# A nanobody against a type 11 methyltransferase

The nanobody covered a surface of helices, strands and loops on a type 11 methyltransferase from the TACK group, where aromatic side chains lay among acidic and basic ones.

Target: MDRYAQYYDLLYANRNVSEEVDFLEEVIKKFYKGRARRVLDVGCGTGMHSIEFGRRGYEVVGIDVSEDMINRAREKAKGMENVKFLVGDASNMELRGFDVAIAMYGVISYFTEDESLVKFLEAARRSLVDGGLFIFDTWNILGVIEKRVYYEMPIPELRKSGNSLAIKESSWKIDLKDQIAALDIGWSIIDLSRGSVDIMDHKIRLRLFTPREIRYILRSRSFSVCEIYPDYEIVPFSGSSPEMVVVAKASHEELMGEYEQG

Starting nanobody: QVQLQESGGGLVQAGGSLRLSCAASGSLISISANDWDRQAPGKQRELVATIFRNGSTIYADSVKGRFTISRDNAKNTVYLQMNSLKPEDTAVYYCNAKKELLNDASLDYWGQGTQVTVSS

Predicted structure:
């Protein structure tokens, strides 16, 4: 059993998913024509966003590669007939007919190679109706560098939920040439009622983007960018924000080979 | 972008009280946790107290029962109420705001620090 999946909701206890979905609904109201009804949650994990959208009356499908994450999501959604969870690779998904697709908490950054990123974006486009929205967050390397997201001596971060305390220590390095961040993350999980401790490490590699790079690749895959936000707030984006929330609209179908190369 | 400014430090006799303030230039709503740290001369910086967005708190053993951290989102300010001060509490106190970023990363905002001196 994947211990990360077991503790996932504790590790993210400080996030306010309801406020994040409030923001997403504001974005949908602003850029989607008509009433959005069907939501696809790509990389849904234990279903935090999927379940919240479901509570608000949307028809939701969540997809994640981790069977353990999906098992937890299904348990949490027991009794919700409008929310379904699938184990699967989003880059190969055959889902269709969604008004909105979301990929939250850096899902797109896991596609470190151009080929895998393109496959993912093509699958996302296929899942959406024309004019549907693809909303995702990712890193802005320009902001990461400008704000000097530090590499050296991480200060411990704490998470608390009920009688459980999680202590996170992380460090990271950026390969500027390839625009890859290597994150080394350690967790210490303390059960305060029993005094037990569980320790986990995990290492991840993430692709970082510039805003222009994101606009370019999305346009080449039948999306147009409606707006970029610095976080889950309707405020102007600047080049200095380390992250970006991208709102893209699925363009009308265009054949890539309709004109000569060049 | 959040900028932090501490105030309220100074000289106080042992047994006295001080209230530190940490004013933020931006909203605290997106901030997942706030810390007060301190650094005494010749020592490493240490965590004093944390307040989480959900209101829960954690304190270092050396200050439990004497210090209280609080957060006022309407005023964008974090406070540290320090009672029953001891000479060993003498340090520069720094406030911090933590924003959780994507993929388990985080971004720290730090203030410049405020001196607290406790005389015997």
């Amino acid at each position: 059993m994947d211990r990360y999946a077991q503790y996932y909701d504790l590790l993210y206890a400080n996030r306010n998913v309801s406020e994040e979905v409030d923001f997403l609904e504001e974005v949908i109201k602003k850029f989607y024509k008509g009433r959005a009804r069907r939501v696809l949650d790509v990389g849904c994990g234990t279903g935090m966003h999927s379940i919240e959208f479901g509570r608000r009356g949307y028809e939701v499908v969540g997809i994640d590669v981790s069977e353990d994450m999906i098992n937890r999501a299904r348990e949490k959604a027991k009794g919700m007939e409008n929310v379904k969870f699938l184990v699967g690779d989003a880059s190969n998904m055959e889902l269709r007919g969604f008004d909105v697709a979301i990929a939250m908490y850096g899902v797109i950054s896991y596609f470190t190679e151009d080929e895998s990123l393109v496959k993912f974006l093509e699958a996302a486009r296929r899942s959406l109706v024309d004019g549907g929205l693809f909303i995702f967050d990712t890193w802005n390397i320009l902001g990461v560098i400008e704000k000097r997201v530090y590499y050296e001596m991480p200060i411990p971060e704490l998470r608390k939920s009920g009688n459980s305390l999680a202590i996170k220590e992380s460090s990271w390095k950026i390969d500027l040439k390839d625009q890859i961040a290597a994150l080394d993350i350690g967790w210490s999980i303390i059960d305060l009622s029993r005094g037990s401790v569980d320790i986990m490490d995990h290492k991840i590699r993430l692709r970082l983007f510039t805003p222009r790079e994101i606009r370019y690749i999305l346009r080449s895959r039948s999306f147009s960018v409606c707006e970029i936000y610095p976080d889950y707030e309707i405020v102007p984006f600047s080049g200095s924000s380390p992250e970006m929330v991208v709102v893209a609209k699925a363009s009308h179908e265009e054949l890539m080979g309709e004109y000569e190369q060049g | 972008q959040v900028q932090l400014q501490e105030s309220g430090g100074g000289l106080v006799q042992a047994g006295g009280s001080l209230r530190l303030s940490c004013a933020a230039s931006g909203s605290l709503i997106s901030i997942s946790a706030n810390d007060w740290d301190r650094q005494a001369p010749g020592k490493q910086r240490e965590l004093v107290a944390t307040i989480f967005r959900n209101g829960s708190t954690i304190y270092a053993d050396s200050v439990k029962g004497r210090f209280t951290i609080s957060r006022d989102n309407a005023k964008n300010t974090v406070y540290l109420q320090m009672n029953s001060l001891k000479p060993e509490d003498t340090a520069v106190y720094y406030c911090n705001a933590k924003k959780e970023l994507l993929n388990d990363a985080s971004l720290d905002y730090w203030g410049q620090g405020t001196q607290v001196t406790v005389s015997s």

All structures and binding changes were computed, and none was checked by measurement. Numbering is sequential along each chain, not by an antibody scheme. Substitutions were all in the binder, and each mutant was built from and compared with the reference, the best design so far.

## I29L/F52Y/D104E/S106A

In CDR3, D104 hydrogen-bonded to target Y4 and Y12, and S106 to target E157. F52 lay against target L158 and R159, while I29 grazed target E19. The predicted verdict was reduced binding. No reliable pose emerged, though disturbed hydrogen bonds were a possible cause.

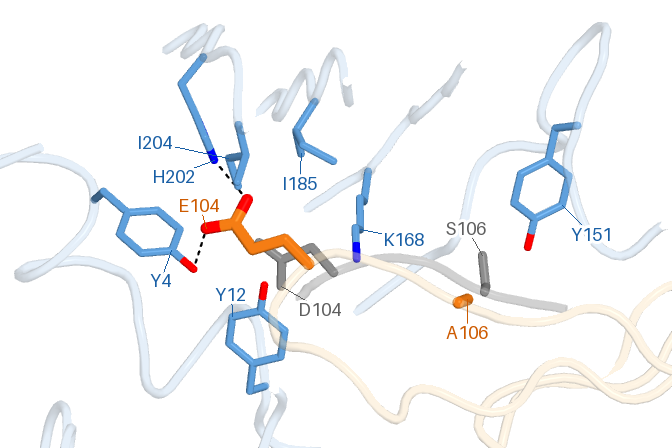
D104E/S106A near target Y4, Y12 and K168, with old side chains gray, new ones orange and target residues blue. The close-ups each come from a single predicted structure, whose polar contacts are dashed; some don't hold up in repeat predictions, and the text doesn't count them.

## I29T/S32V/K98T/L102I

L102 nestled among target Y105, G106, D137, T138, W139 and E243; the other sites made only glancing contact. These substitutions were predicted to leave binding about as it was, and were not kept. I102 preserved leucine's contacts, suggesting that the pocket tolerated another aliphatic shape.

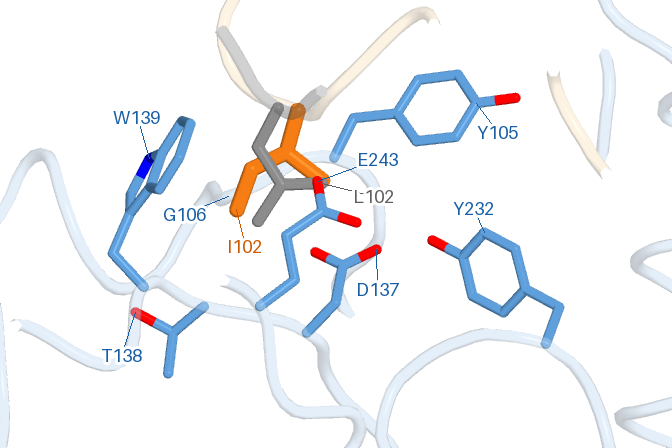
L102I among target Y105, W139 and E243.

## R53T/N54G/I58L/K99H

K99 formed a salt bridge with target D231, while the CDR2 residues brushed the surface around target N14, K160 and L165. In predicted binding, the mutant was impaired. Its placement was uncertain, but mostly neutral histidine would replace lysine's charge poorly.

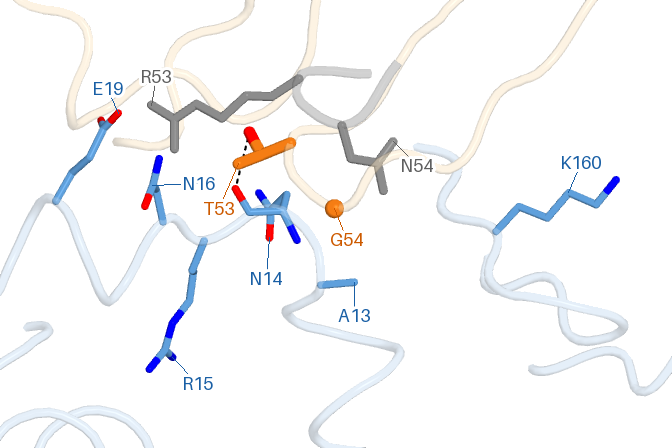
R53T/N54G near target N14, R15 and K160.

## S32Q/E100Y/L102E

E100 paired with target R15 and R159, L102 occupied its pocket, and S32 skimmed target N14. The computed verdict was weaker binding, without a dependable pose. Removing salt bridges and bringing a carboxylate near target D137 and E243 were both plausible costs.

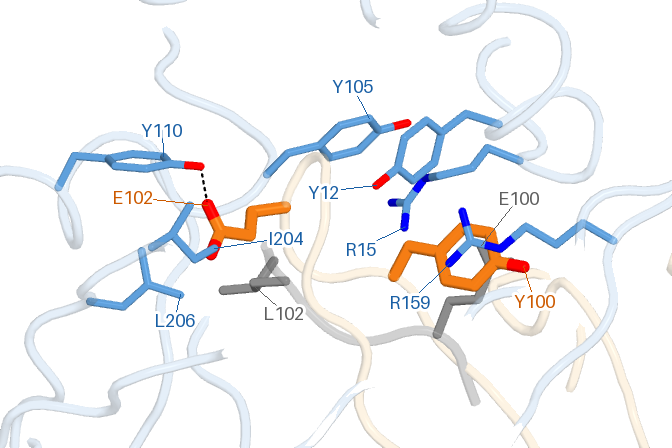
E100Y/L102E near target R15, Y105 and R159.

## L102S/N103D/D104V/L107Y

Between binder L102 and D104, N103 hydrogen-bonded to target Y110, W139 and the backbone of Y105 and G106. L107 touched target V149. The changes weakened modelled binding and left the pose unresolved. Aspartate lacks asparagine's hydrogen-bond donor, which may have contributed.

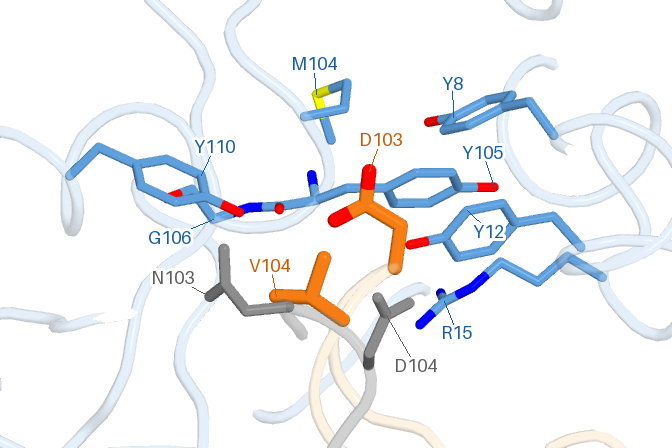
N103D/D104V laid onto the earlier design's pose, near target Y12, Y105 and G106.

## N54Y/T57D/E100G/L102R

N54 and T57 just reached target K160, whereas E100 held its salt bridges and L102 its pocket. Binding was predicted to suffer. No convincing pose was found; glycine may have loosened the loop, and arginine may have crowded the pocket.

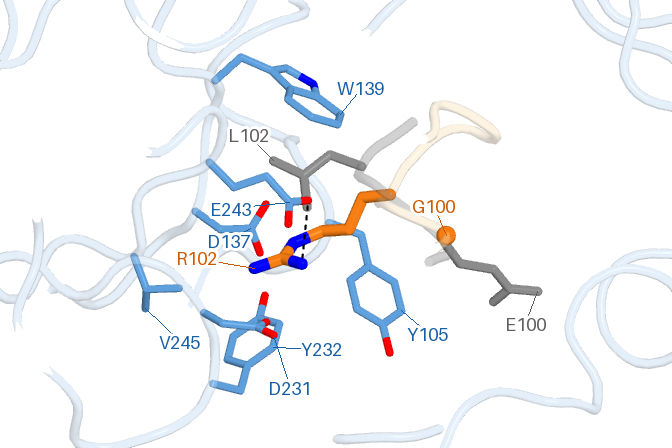
E100G/L102R near target D137, W139 and E243.

## K98D/L101I/L102V/S106G

Both leucines rested on target W139 and E243, S106 bonded to target E157, and K98 grazed target I155. The predicted verdict was reduced binding. With no settled pose, poorer packing by the beta-branched replacements remained a conjecture.

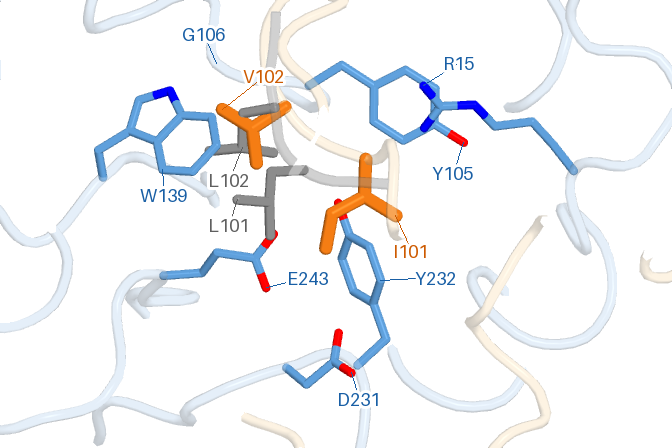
L101I/L102V beside target Y105, W139 and E243.

## R53Y/K99Y/E100M

K99 and E100 supplied salt bridges, and R53 brushed target N14 to N16. These substitutions were expected to weaken binding. The complex could not be placed reliably, perhaps because both CDR3 residues lost their complementary charges.

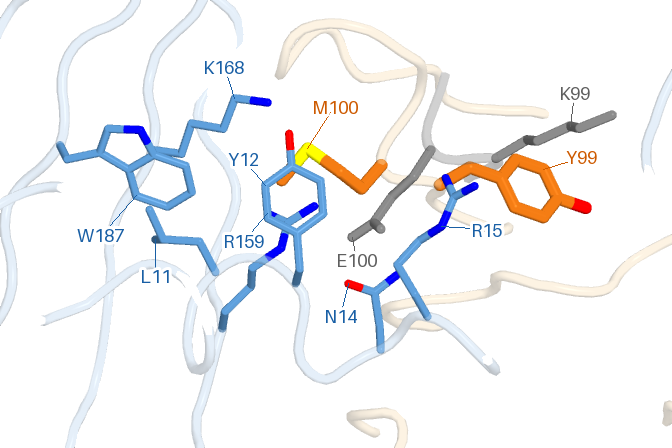
K99Y/E100M near target R15 and R159.

## I58Y/K99Q/L101W

L101 leaned on target W139 and E243, K99 paired with target D231, and I58 skirted target L165. In computed binding, this mutant was impaired. Its pose was unclear, leaving tryptophan's bulk and the missing charge as candidate causes.

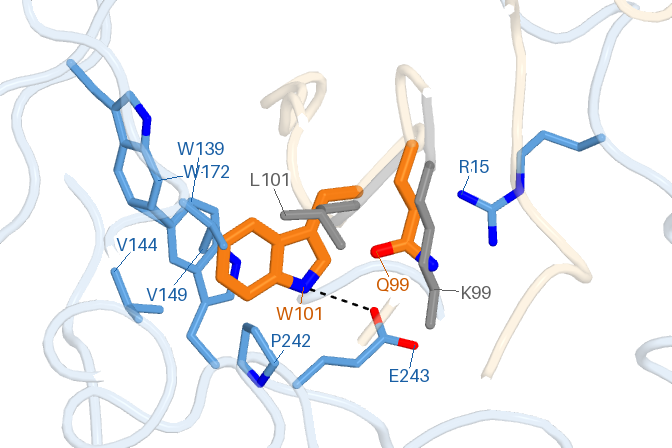
K99Q/L101W near target W139, P242 and E243.

## F52E/K98D/D104E/L107I

F52 covered target L158 and R159, D104 bonded to target Y4 and Y12, L107 met target V149, and K98 made little contact. The modelled verdict was weaker binding. No trustworthy pose resulted, although trading aromatic packing for charge may have been costly.

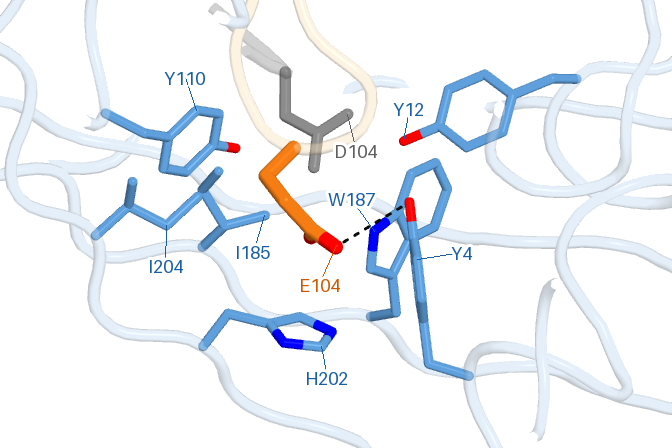
D104E near target Y4, Y12 and H202.

## I29V/S56D/K98Q/L102P

In the reference, still the starting design, L102 filled its pocket and bonded through its backbone to target E243. I29, S56 and K98 lightly touched target E19, K160 and I155, respectively. The substitutions strengthened predicted binding, and this mutant became the reference.

P102 kept most of the packing, with a backbone hydrogen bond now to target W139. Q98 bonded to the backbone of target I155, and binder S27 and S30 gained bonds to target E233 and D231. Proline may have stiffened the loop in a suitable shape, but its contribution was not isolated.

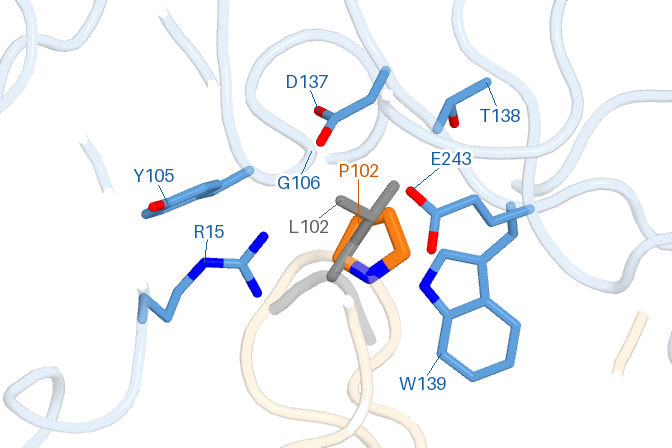
L102P among target Y105, T138, W139 and E243.

## S30T/R53N/D104N

S30 hydrogen-bonded to target D231, R53 to the backbone of target N14, and D104 to target Y4 and Y12. Predicted binding was impaired. N53 kept the backbone bond, but T30 and N104 lost the side-chain bonds, and binder E100 lost its bridge to target R15. Together these losses probably outweighed small packing gains elsewhere.

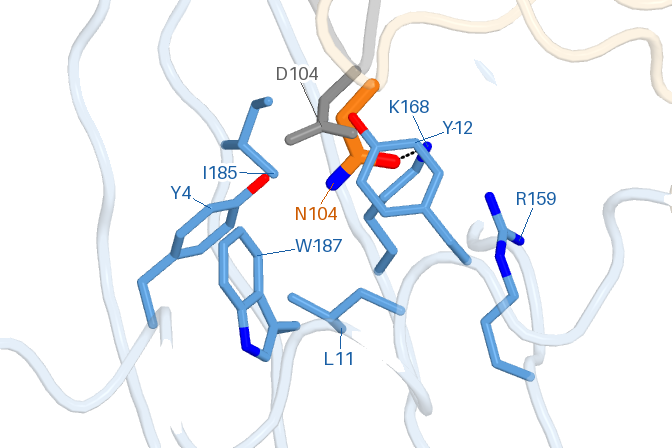
D104N near target Y4, Y12 and K168.

## S27R/S30K/Y109I

S27 and S30 bonded to target E233 and D231, and Y109 rested on target K147. The computed verdict was essentially unchanged binding, so the reference stood. R27 formed a salt bridge with target E233, and K30 with target D231 and E243, while I109 had no stable contact. Lost packing and the cost of desolvating charges may have offset the new pairs.

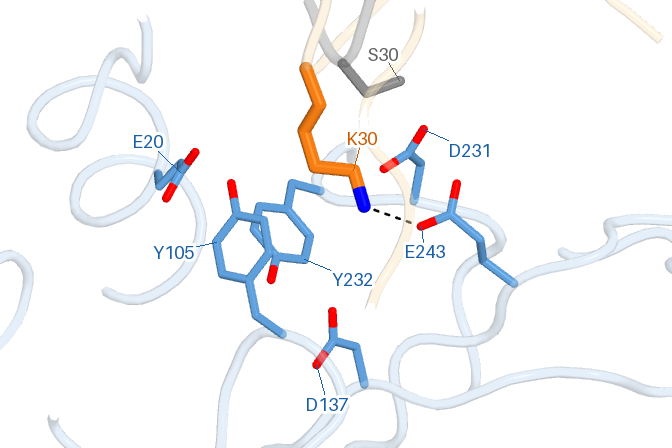
S30K near target D231, Y232 and E243.

## R53V/D104E/D108T/Y109W

R53 and D108 bonded to the target backbone at N14 and I155, D104 engaged target Y4 and Y12, and Y109 touched target K147. The changes were predicted to weaken binding. E104 reached target H202 and T108 bonded to target E157, but those backbone bonds disappeared and W109 found no steady partner. The new contacts apparently did not compensate.

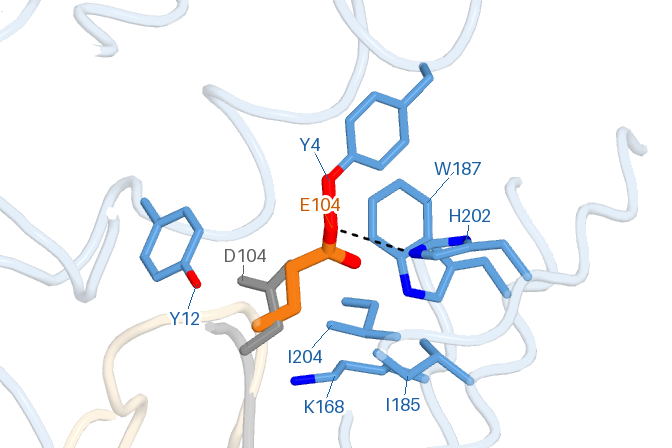
D104E among target Y4, I185, H202 and I204.

## S27T/N96D/P102H/S106Y

P102 sat against target W139, S106 bonded to target E157 and W172, S27 bonded to target E233, and N96 grazed target I155. In modelled binding, the mutant was severely impaired. No credible pose remained; bulky rings at two closely fitted positions may have obstructed CDR3.

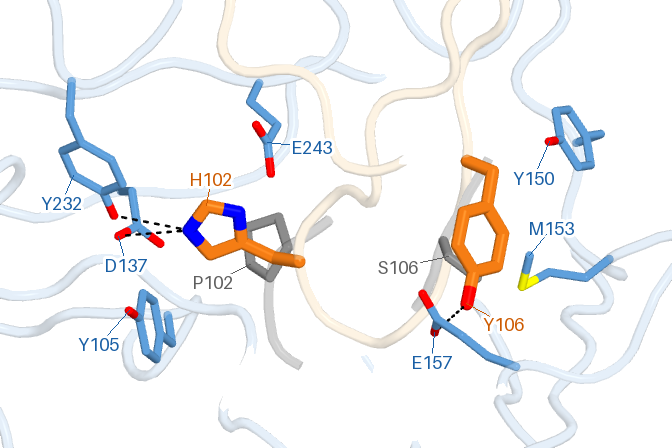
P102H/S106Y near target Y105, D137 and E157.

## R53N/D104N/A105V/L107M

R53 bonded to target N14, and D104 to target Y4 and Y12. A105 touched target W139 and L183, while L107 lay among target K147, E152, W172 and P242. The predicted verdict was improved binding, and all four substitutions were carried forward.

The pose shifted: N104 bonded to target R159, V105 stayed on target W139, and binder V29 gained packing against target D231 and Y232. R53N/D104N had fared worse alongside S30T, so its value seemed to depend on the accompanying residues.

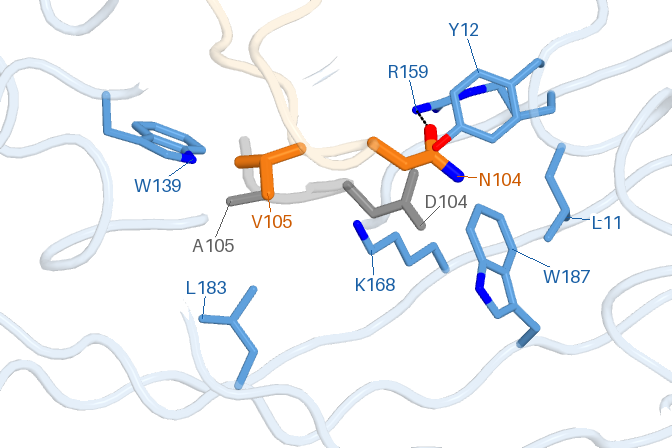
D104N/A105V near target Y12, W139 and R159.

## S30T/T57I/S106A

S30 now only brushed target R15 and E20, T57 grazed target K160, and S106 bonded to target E157 through side chain and backbone. The substitutions strengthened predicted binding and were kept.

T30 settled against target Y232, A106 retained the backbone bond, and I57 remained peripheral. The backbones of binder V29 and I31 gained bonds to target N16, suggesting a better-seated CDR1. S30T and S106A had each appeared in less favored mutants, which again pointed to context.

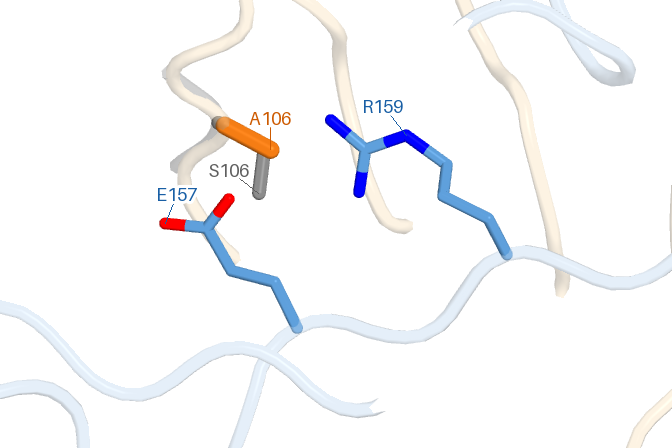
S106A beside target E157 and R159.

## The resulting design and the target's preferences

This last mutant was the best overall, with a confidently modelled interface and far better predicted binding than the start. It carried I29V/S30T/R53N/S56D/T57I/K98Q/L102P/D104N/A105V/S106A/L107M.

Final nanobody: QVQLQESGGGLVQAGGSLRLSCAASGSLVTISANDWDRQAPGKQRELVATIFNNGDIIYADSVKGRFTISRDNAKNTVYLQMNSLKPEDTAVYYCNAQKELPNNVAMDYWGQGTQVTVSS

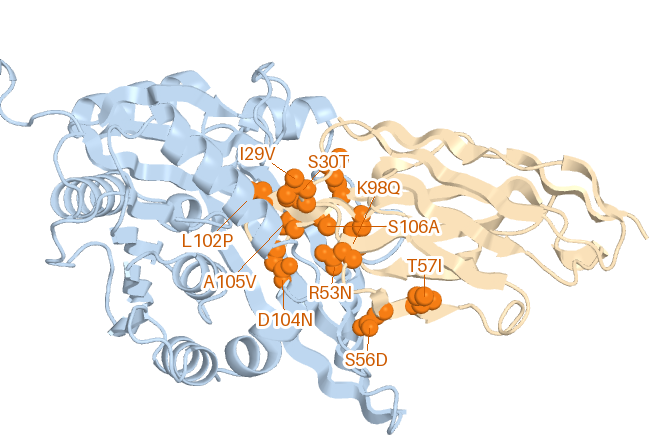
The final complex, with the target pale blue, the binder pale orange and side chains differing from the start as orange spheres.

The predictions favored an interface carried by CDR3. Modest nonpolar side chains at binder 101, 102 and 105 gathered on target W139, while amides at 103 and 104 bonded to the target's G106 backbone and R159. Binder K99 and E100 supplied charges complementary to target D231 and R159, and position 106 stayed small. Around this core, binder V29 and T30 met target Y232, aromatic F52 covered target L158 to K160, and acidic D56 paired with target K160.

Because substitutions came in groups, these preferences remained inferences. Extra CDR1 salt bridges brought no net predicted gain in the mutant that had them. The predictions disfavored mutants that replaced binder F52, K99 or E100, put glutamate at 104, added bulk at 101 or 106, or placed a polar or charged side chain at 102.